Nanobody substitutions against a Salinisphaera DUF86 protein

The target, a DUF86 domain-containing protein from Salinisphaera: MTRRPETYIYDALQAANAIEAFVVGQGYADYQESALLRSAVERQFEIIGEALNRLRQLDVELFARVRGGRQAIGLRNILIHGYASVDDAIVWATLEQDLPLMQVDLETLIASNPSDQ

The starting binder, a nanobody (VHH): EVQLQASGGGFVQPGGSLRLSCAASGYTKRFAVMGWFRQAPGKEREFVSAIVTEGGGTTYYADSVKGRFTISRDNSKNTVYLQMNSLRAEDTATYYCAPAGLFAIFFGEVYSPYWGQGTQVTVSS

The predicted pose of the binder on its target:
Amino acid sequence: MTRRPETYIYDALQAANAIEAFVVGQGYADYQESALLRSAVERQFEIIGEALNRLRQLDVELFARVRGGRQAIGLRNILIHGYASVDDAIVWATLEQDLPLMQVDLETLIASNPSDQ
Amino acid sequence: EVQLQASGGGFVQPGGSLRLSCAASGYTKRFAVMGWFRQAPGKEREFVSAIVTEGGGTTYYADSVKGRFTISRDNSKNTVYLQMNSLRAEDTATYYCAPAGLFAIFFGEVYSPYWGQGTQVTVSS
Repeated sequence: MTRRPETYIYDALQAANAIEAFVVGQGYADYQESALLRSAVERQFEIIGEALNRLRQLDVELFARVRGGRQAIGLRNILIHGYASVDDAIVWATLEQDLPLMQVDLETLIASNPSDQ
Repeated sequence: EVQLQASGGGFVQPGGSLRLSCAASGYTKRFAVMGWFRQAPGKEREFVSAIVTEGGGTTYYADSVKGRFTISRDNSKNTVYLQMNSLRAEDTATYYCAPAGLFAIFFGEVYSPYWGQGTQVTVSS
């Protein structure tokens, strides 16, 4: 049975891009006030963490090239494990500060293999 | 774009104190969490402390500085401070301020597009 790391890289990137789209033109105050937006963002972080966890299981060297990969898996575990609220400021700070760097790395990994795509 | 400027470094003897400040330019962007980071020569940049900028102002500290350093914020000036007491030689580093997230606070990974100038802290007998 054949599994390809590109699938998980692509899934993580698509979820990251969805978060960006959800928060366009919005600030932390908007995030704080919208349970719908918080739920949507949290779901996408769960998808990111799951995709990266599967990438780590399949190809640890490719996984290691994604900045924040372990931390995204950790965030997913927090989000799934506890219905007690995650600190919204921390989630917002993560999408604001850490997610763009992860997106660049995911994009680079997809682009850096043009002959086998 | 936002620029973050750290200041207040200097030379100090072991056991001494310094207070660093971090000012942001380009006021339209407010970060939900602000942090202090440091880099000693030949070492990787590491997390020092962070503060949530809204609500109760929750604070976080690296184990190496707990009980000696205190982070605070003056919202009226959009400024974050780091009070450093009981300084030791191992605290010698260039100190930077930057937005912080879960990755820096809980996992110690440090990267930011917002690195500004650092301020040098030298602790020497």

The site is mostly helical. At the start, the binder's CDR3 loop lies against target Q71, L75, I90, T94, D98 and their neighbours, while CDR1 meets target Y28, A89, A93 and E96. Numbering is sequential along each chain and follows no antibody scheme. Every structure and outcome here is a computed prediction, with no experiment behind it. Each variant is made from, and compared with, the incumbent, meaning the best design so far.

1. What does F to L at position 103, in CDR3, do? Predicted affinity holds about level, and the starting design stays. Binder F103 touches target G68, Q71, T94, D98 and M102, whereas leucine keeps only Q71. A new contact between binder F106 and target I90 may offset the loss.

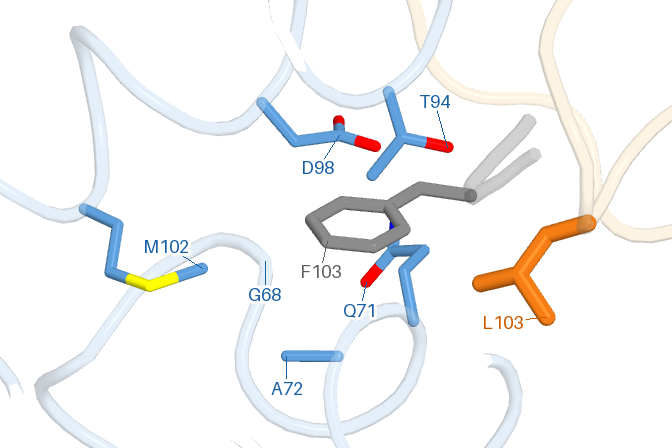
F to L at position 103, old side chain gray and new orange, with target G68, Q71, T94, D98 and M102 in blue. These views use one predicted model apiece and draw its polar contacts as dashes; the text goes by what most predictions agree on, which may be fewer bonds.

2. What about L to F at neighbouring position 102? Predicted affinity rises sharply, making this variant the incumbent. The ring keeps leucine's contacts with target L75, I90 and T94 and also reaches G74 and I78, probably filling this largely nonpolar patch more completely. Its backbone gains a hydrogen bond to target D98, and binder V33 now meets target I90.

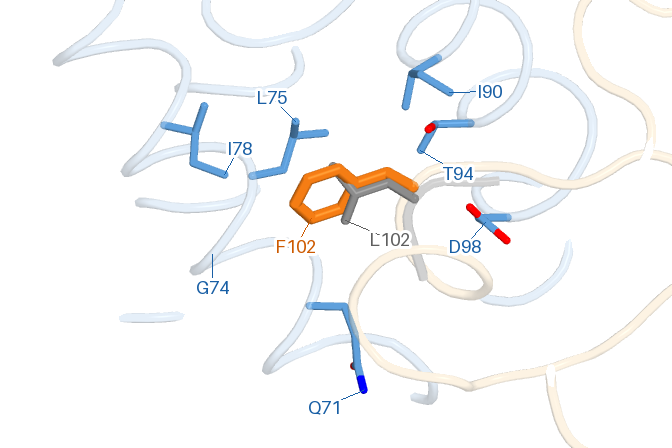
L to F at position 102, with target G74, L75, I78, I90 and T94.

3. How do G to S at position 101 and F to V at position 107, both in CDR3, fare together? The variant underperforms in silico and is dropped. Serine touches target A93 and hydrogen-bonds to D98, but binder F102 and F103 lose their backbone bonds to that aspartate. Valine keeps target Q71 and loses G74, while binder E109 gains a hydrogen bond to Q71. Neither substitution can be blamed alone.

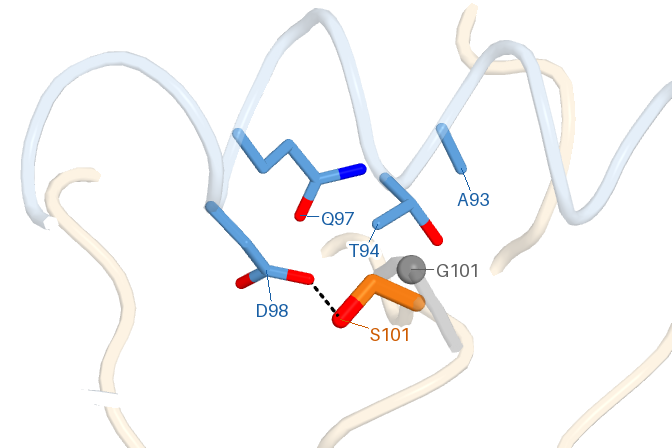
G to S at position 101, with target A93, T94, Q97 and D98.

4. What follows from Y to R at position 111, in CDR3? Predicted affinity increases, and arginine is carried forward. Tyrosine rests against target L101. Arginine keeps that contact, hydrogen-bonds to the L101 backbone and forms a salt bridge with target D105. It also lies against target R67, where the gains apparently outweigh the repulsion between like charges.

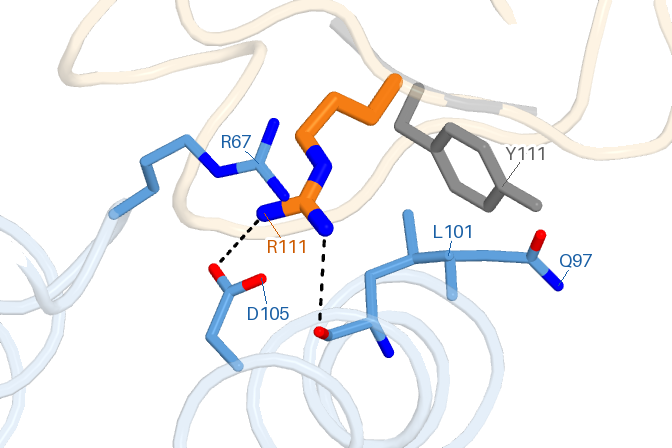
Y to R at position 111, with target R67, L101 and D105.

5. What happens with V to W at position 33, in CDR1, plus F to H at position 103? The variant underperforms badly in silico and is discarded. No reliable bound arrangement emerges. Tryptophan may be too large for valine's place against target A89, I90 and A93, and histidine is more polar than the well-surrounded phenylalanine, but their effects cannot be separated.

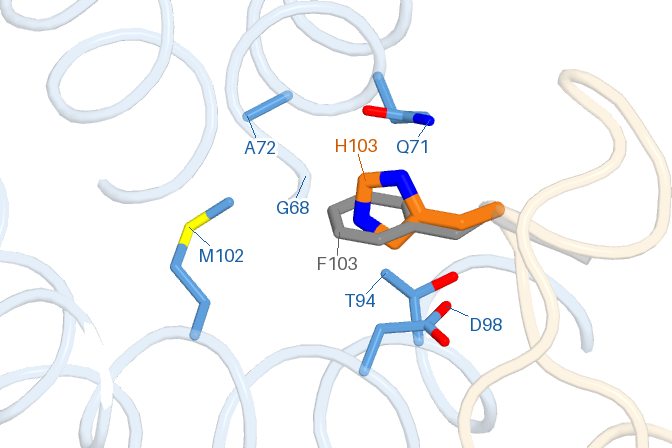
F to H at position 103, laid onto the incumbent's pose, with target Q71, T94, D98 and M102.

6. How does G to N at position 101 fare? Predicted affinity falls steeply, so glycine stays. Where glycine only grazes the target, asparagine touches A93 and hydrogen-bonds to Q97 and D98. However, binder F102 and F103 again lose their backbone bonds to target D98, and binder R111 loses its salt bridge. A side chain here seems to disturb how the loop sits.

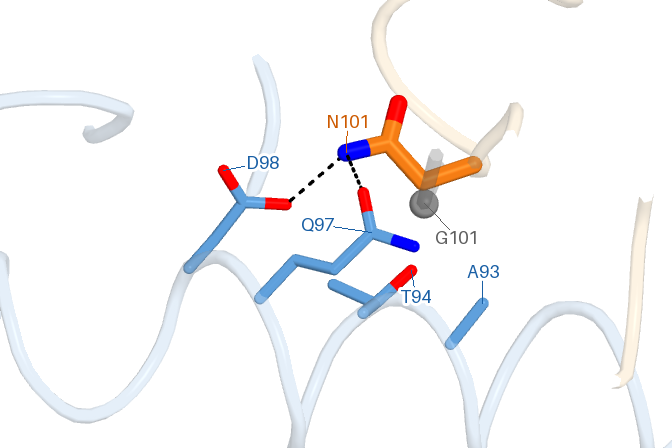
G to N at position 101, with target A93, Q97 and D98.

7. What does F to S at position 107 change? Predicted affinity is essentially unchanged, and the incumbent stands. Phenylalanine lies against target Q71 and G74, while serine touches only Q71 but hydrogen-bonds to it. That bond may compensate for the missing ring and for a lost contact between binder F102 and target V86.

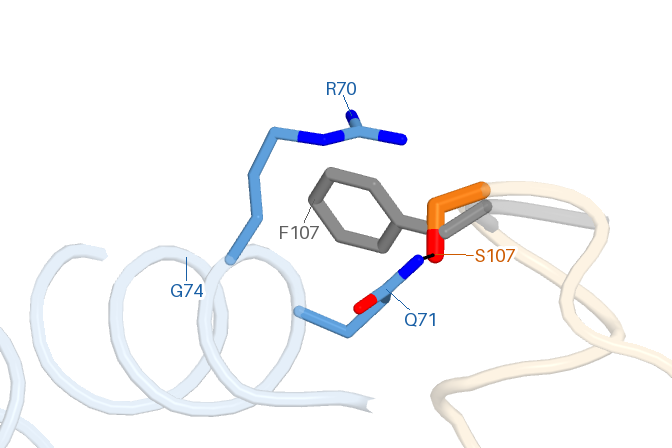
F to S at position 107, with target R70, Q71 and G74.

8. And A to W at position 100, in CDR3? Predicted affinity decreases greatly, and alanine is retained. Alanine just brushes target A93, and the tryptophan variant cannot be placed on the target with confidence. The rigid, bulky ring may not fit this part of the loop.

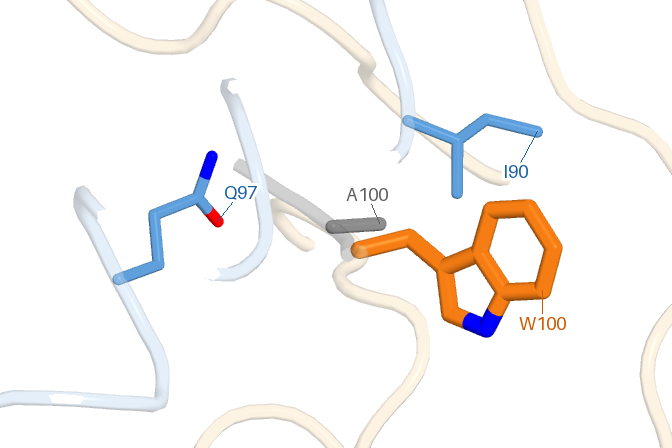
A to W at position 100, with target I90 and Q97.

9. What comes of V to F at position 52, in CDR2? The variant underperforms in silico by a wide margin and is set aside. Valine touches target A89. Phenylalanine adds target D87 and I90, while binder V33 loses its contact with I90. Crowding is possible, though the contacts alone do not explain so large a drop.

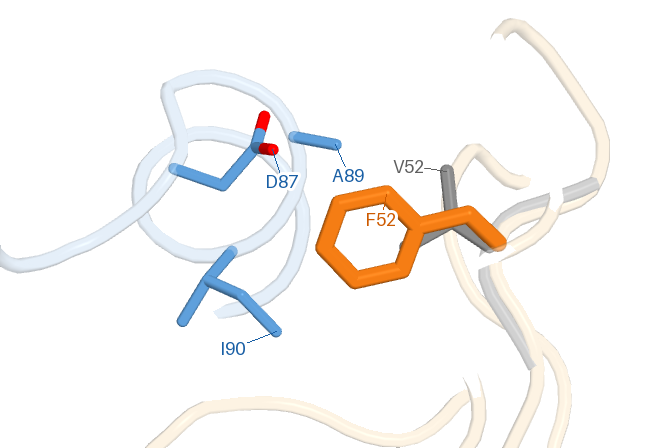
V to F at position 52, with target D87, A89 and I90.

10. How does A to M at position 100 compare? It performs about equally in silico, so alanine stays. Methionine only skims target A93 and Q97, and its flexibility may let it fit where tryptophan does not. Binder R111 loses its salt bridge to target D105, which suggests that the bridge is dispensable.

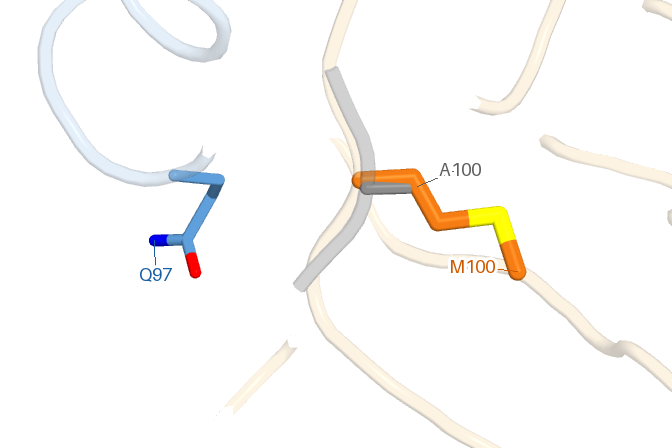
A to M at position 100, with target Q97.

11. What about G to E at position 101? Predicted affinity falls sharply, and the incumbent remains. There is no trustworthy pose to inspect. Glycine sits close to target D98, so glutamate plausibly brings both unwanted bulk and charge repulsion.

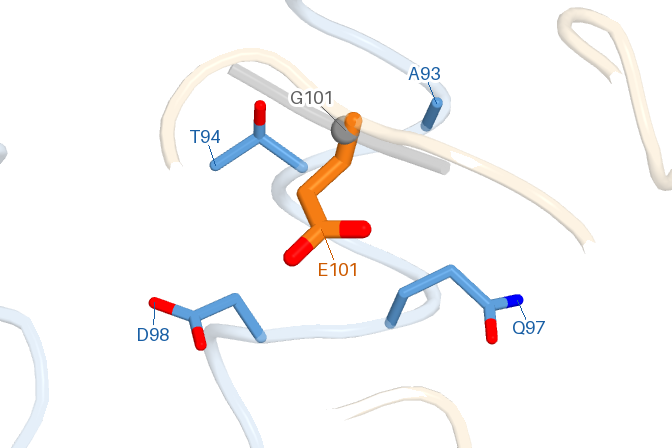
G to E at position 101, with target A93, T94, Q97 and D98.

12. What does V to E at position 33 do? The variant underperforms heavily in silico and is dropped. Its placement is again uncertain. Valine sits against target A89, I90 and A93, a nonpolar surface that would probably offer a carboxylate little in return for shedding its water.

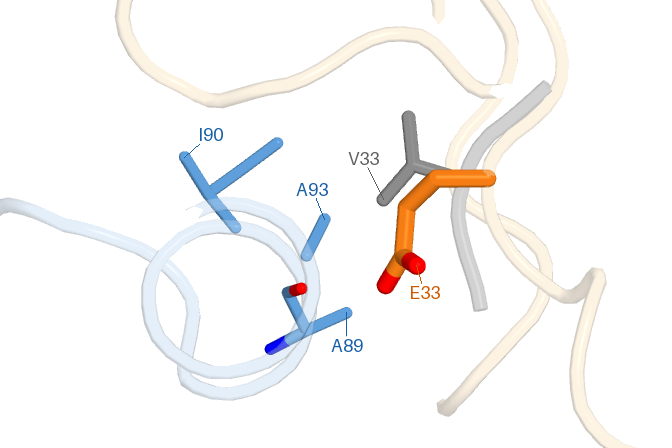
V to E at position 33, laid onto the incumbent's pose, with target A89, I90 and A93.

13. How do F to Y at position 107 and E to D at position 109, both in CDR3, fare together? The variant outperforms the incumbent in silico and replaces it. Tyrosine keeps the contact with target Q71 but gives up G74. Glutamate hardly reaches Q71, whereas the shorter aspartate rests against it and forms a hydrogen bond. That pairing may help, although neither substitution is tested alone.

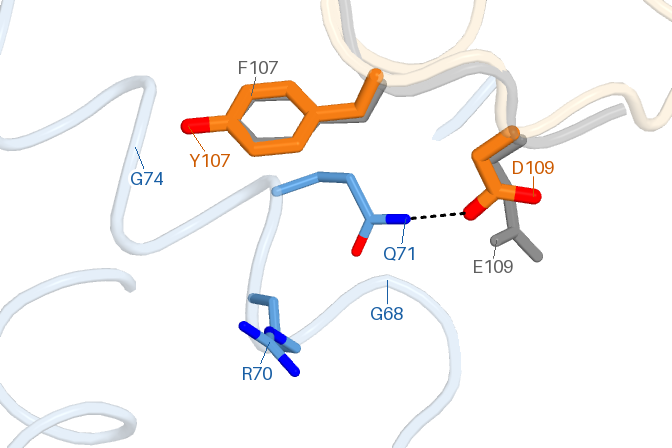
F to Y at position 107 and E to D at position 109, with target G68, R70, Q71 and G74.

14. What follows from F to V at position 103? Predicted affinity decreases steeply, and phenylalanine stays. Valine retains target Q71 and D98, including the backbone hydrogen bond, but loses G68, A72, T94 and M102. Binder D109 also loses its packing against Q71, which binder F102 now touches. The backbone bond seemingly cannot make up for the missing ring.

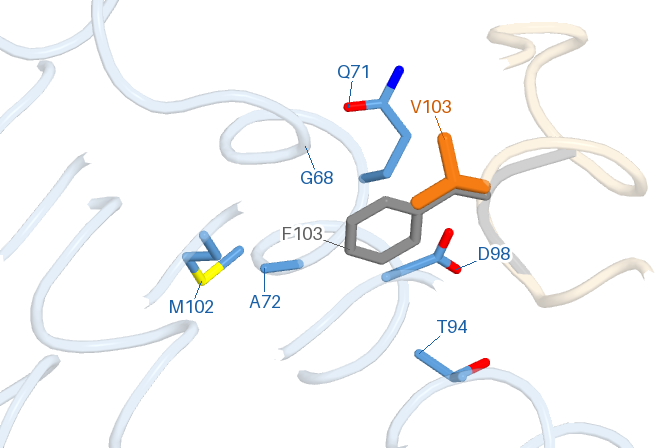
F to V at position 103, with target G68, Q71, A72, T94, D98 and M102.

15. What does F to L at position 103 do in the current incumbent? Predicted affinity falls greatly, and the variant is discarded. Leucine touches only target Q71, the backbone bond to target D98 disappears, and binder D109 lets go of Q71. The same substitution is neutral in the starting design, where F103 lacks that backbone bond and the contact with target A72, so there may now be more to lose.

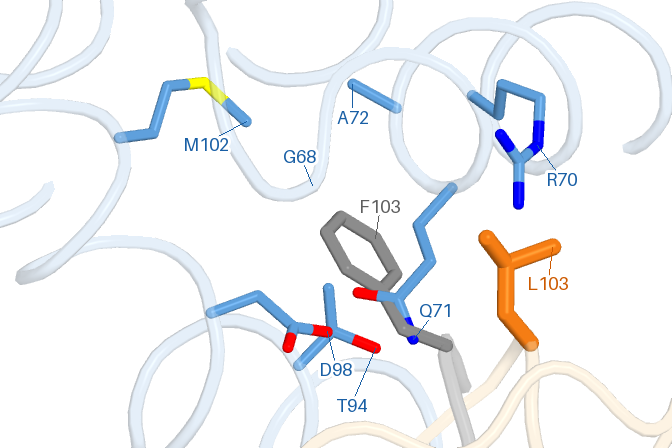
F to L at position 103, with target Q71, A72, T94, D98 and M102.

16. What comes of Y to Q at position 107? The variant underperforms in silico, so tyrosine remains. Glutamine still touches target Q71 and adds a backbone hydrogen bond to it, but binder D109 loses its own bond there. Since serine is tolerated at 107 in an earlier design, the cost may come from disturbing D109 more than from losing a ring.

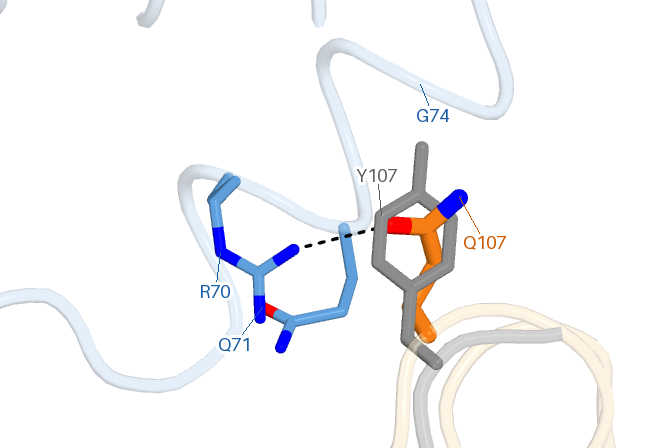
Y to Q at position 107, with target R70, Q71 and G74.

The best design overall is variant 13: EVQLQASGGGFVQPGGSLRLSCAASGYTKRFAVMGWFRQAPGKEREFVSAIVTEGGGTTYYADSVKGRFTISRDNSKNTVYLQMNSLRAEDTATYYCAPAGFFAIFYGDVRSPYWGQGTQVTVSS

It carries L to F at position 102, F to Y at position 107, E to D at position 109 and Y to R at position 111. It far outperforms the start in silico, and its interface is predicted with confidence.

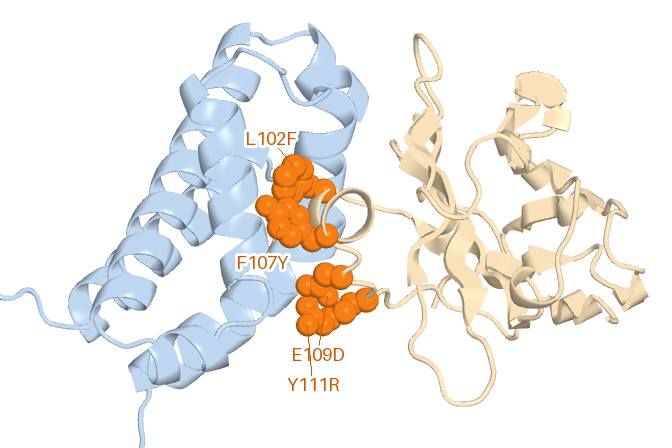
The whole final complex, target pale blue and binder pale orange, with side chains that differ from the start as orange spheres.

What does this target want from a binder? The predictions favor adjacent aromatic rings in CDR3, with F102 against target L75, I78 and I90, F103 against target G68, Q71, A72 and M102, and their backbones bonded to target T94 and D98. Around this core, they favor arginine at binder position 111, beside target L101, and the Y107 and D109 pair at target Q71. Compact, nonpolar valines at binder positions 33 and 52 suit the surface around target A89.

The predictions also favor keeping glycine at binder position 101 and avoiding smaller aliphatic residues at 103, negative charge at 33, and bulky rings at 52 or 100. Extra contacts at one position can accompany lower predicted affinity when other binder residues lose theirs.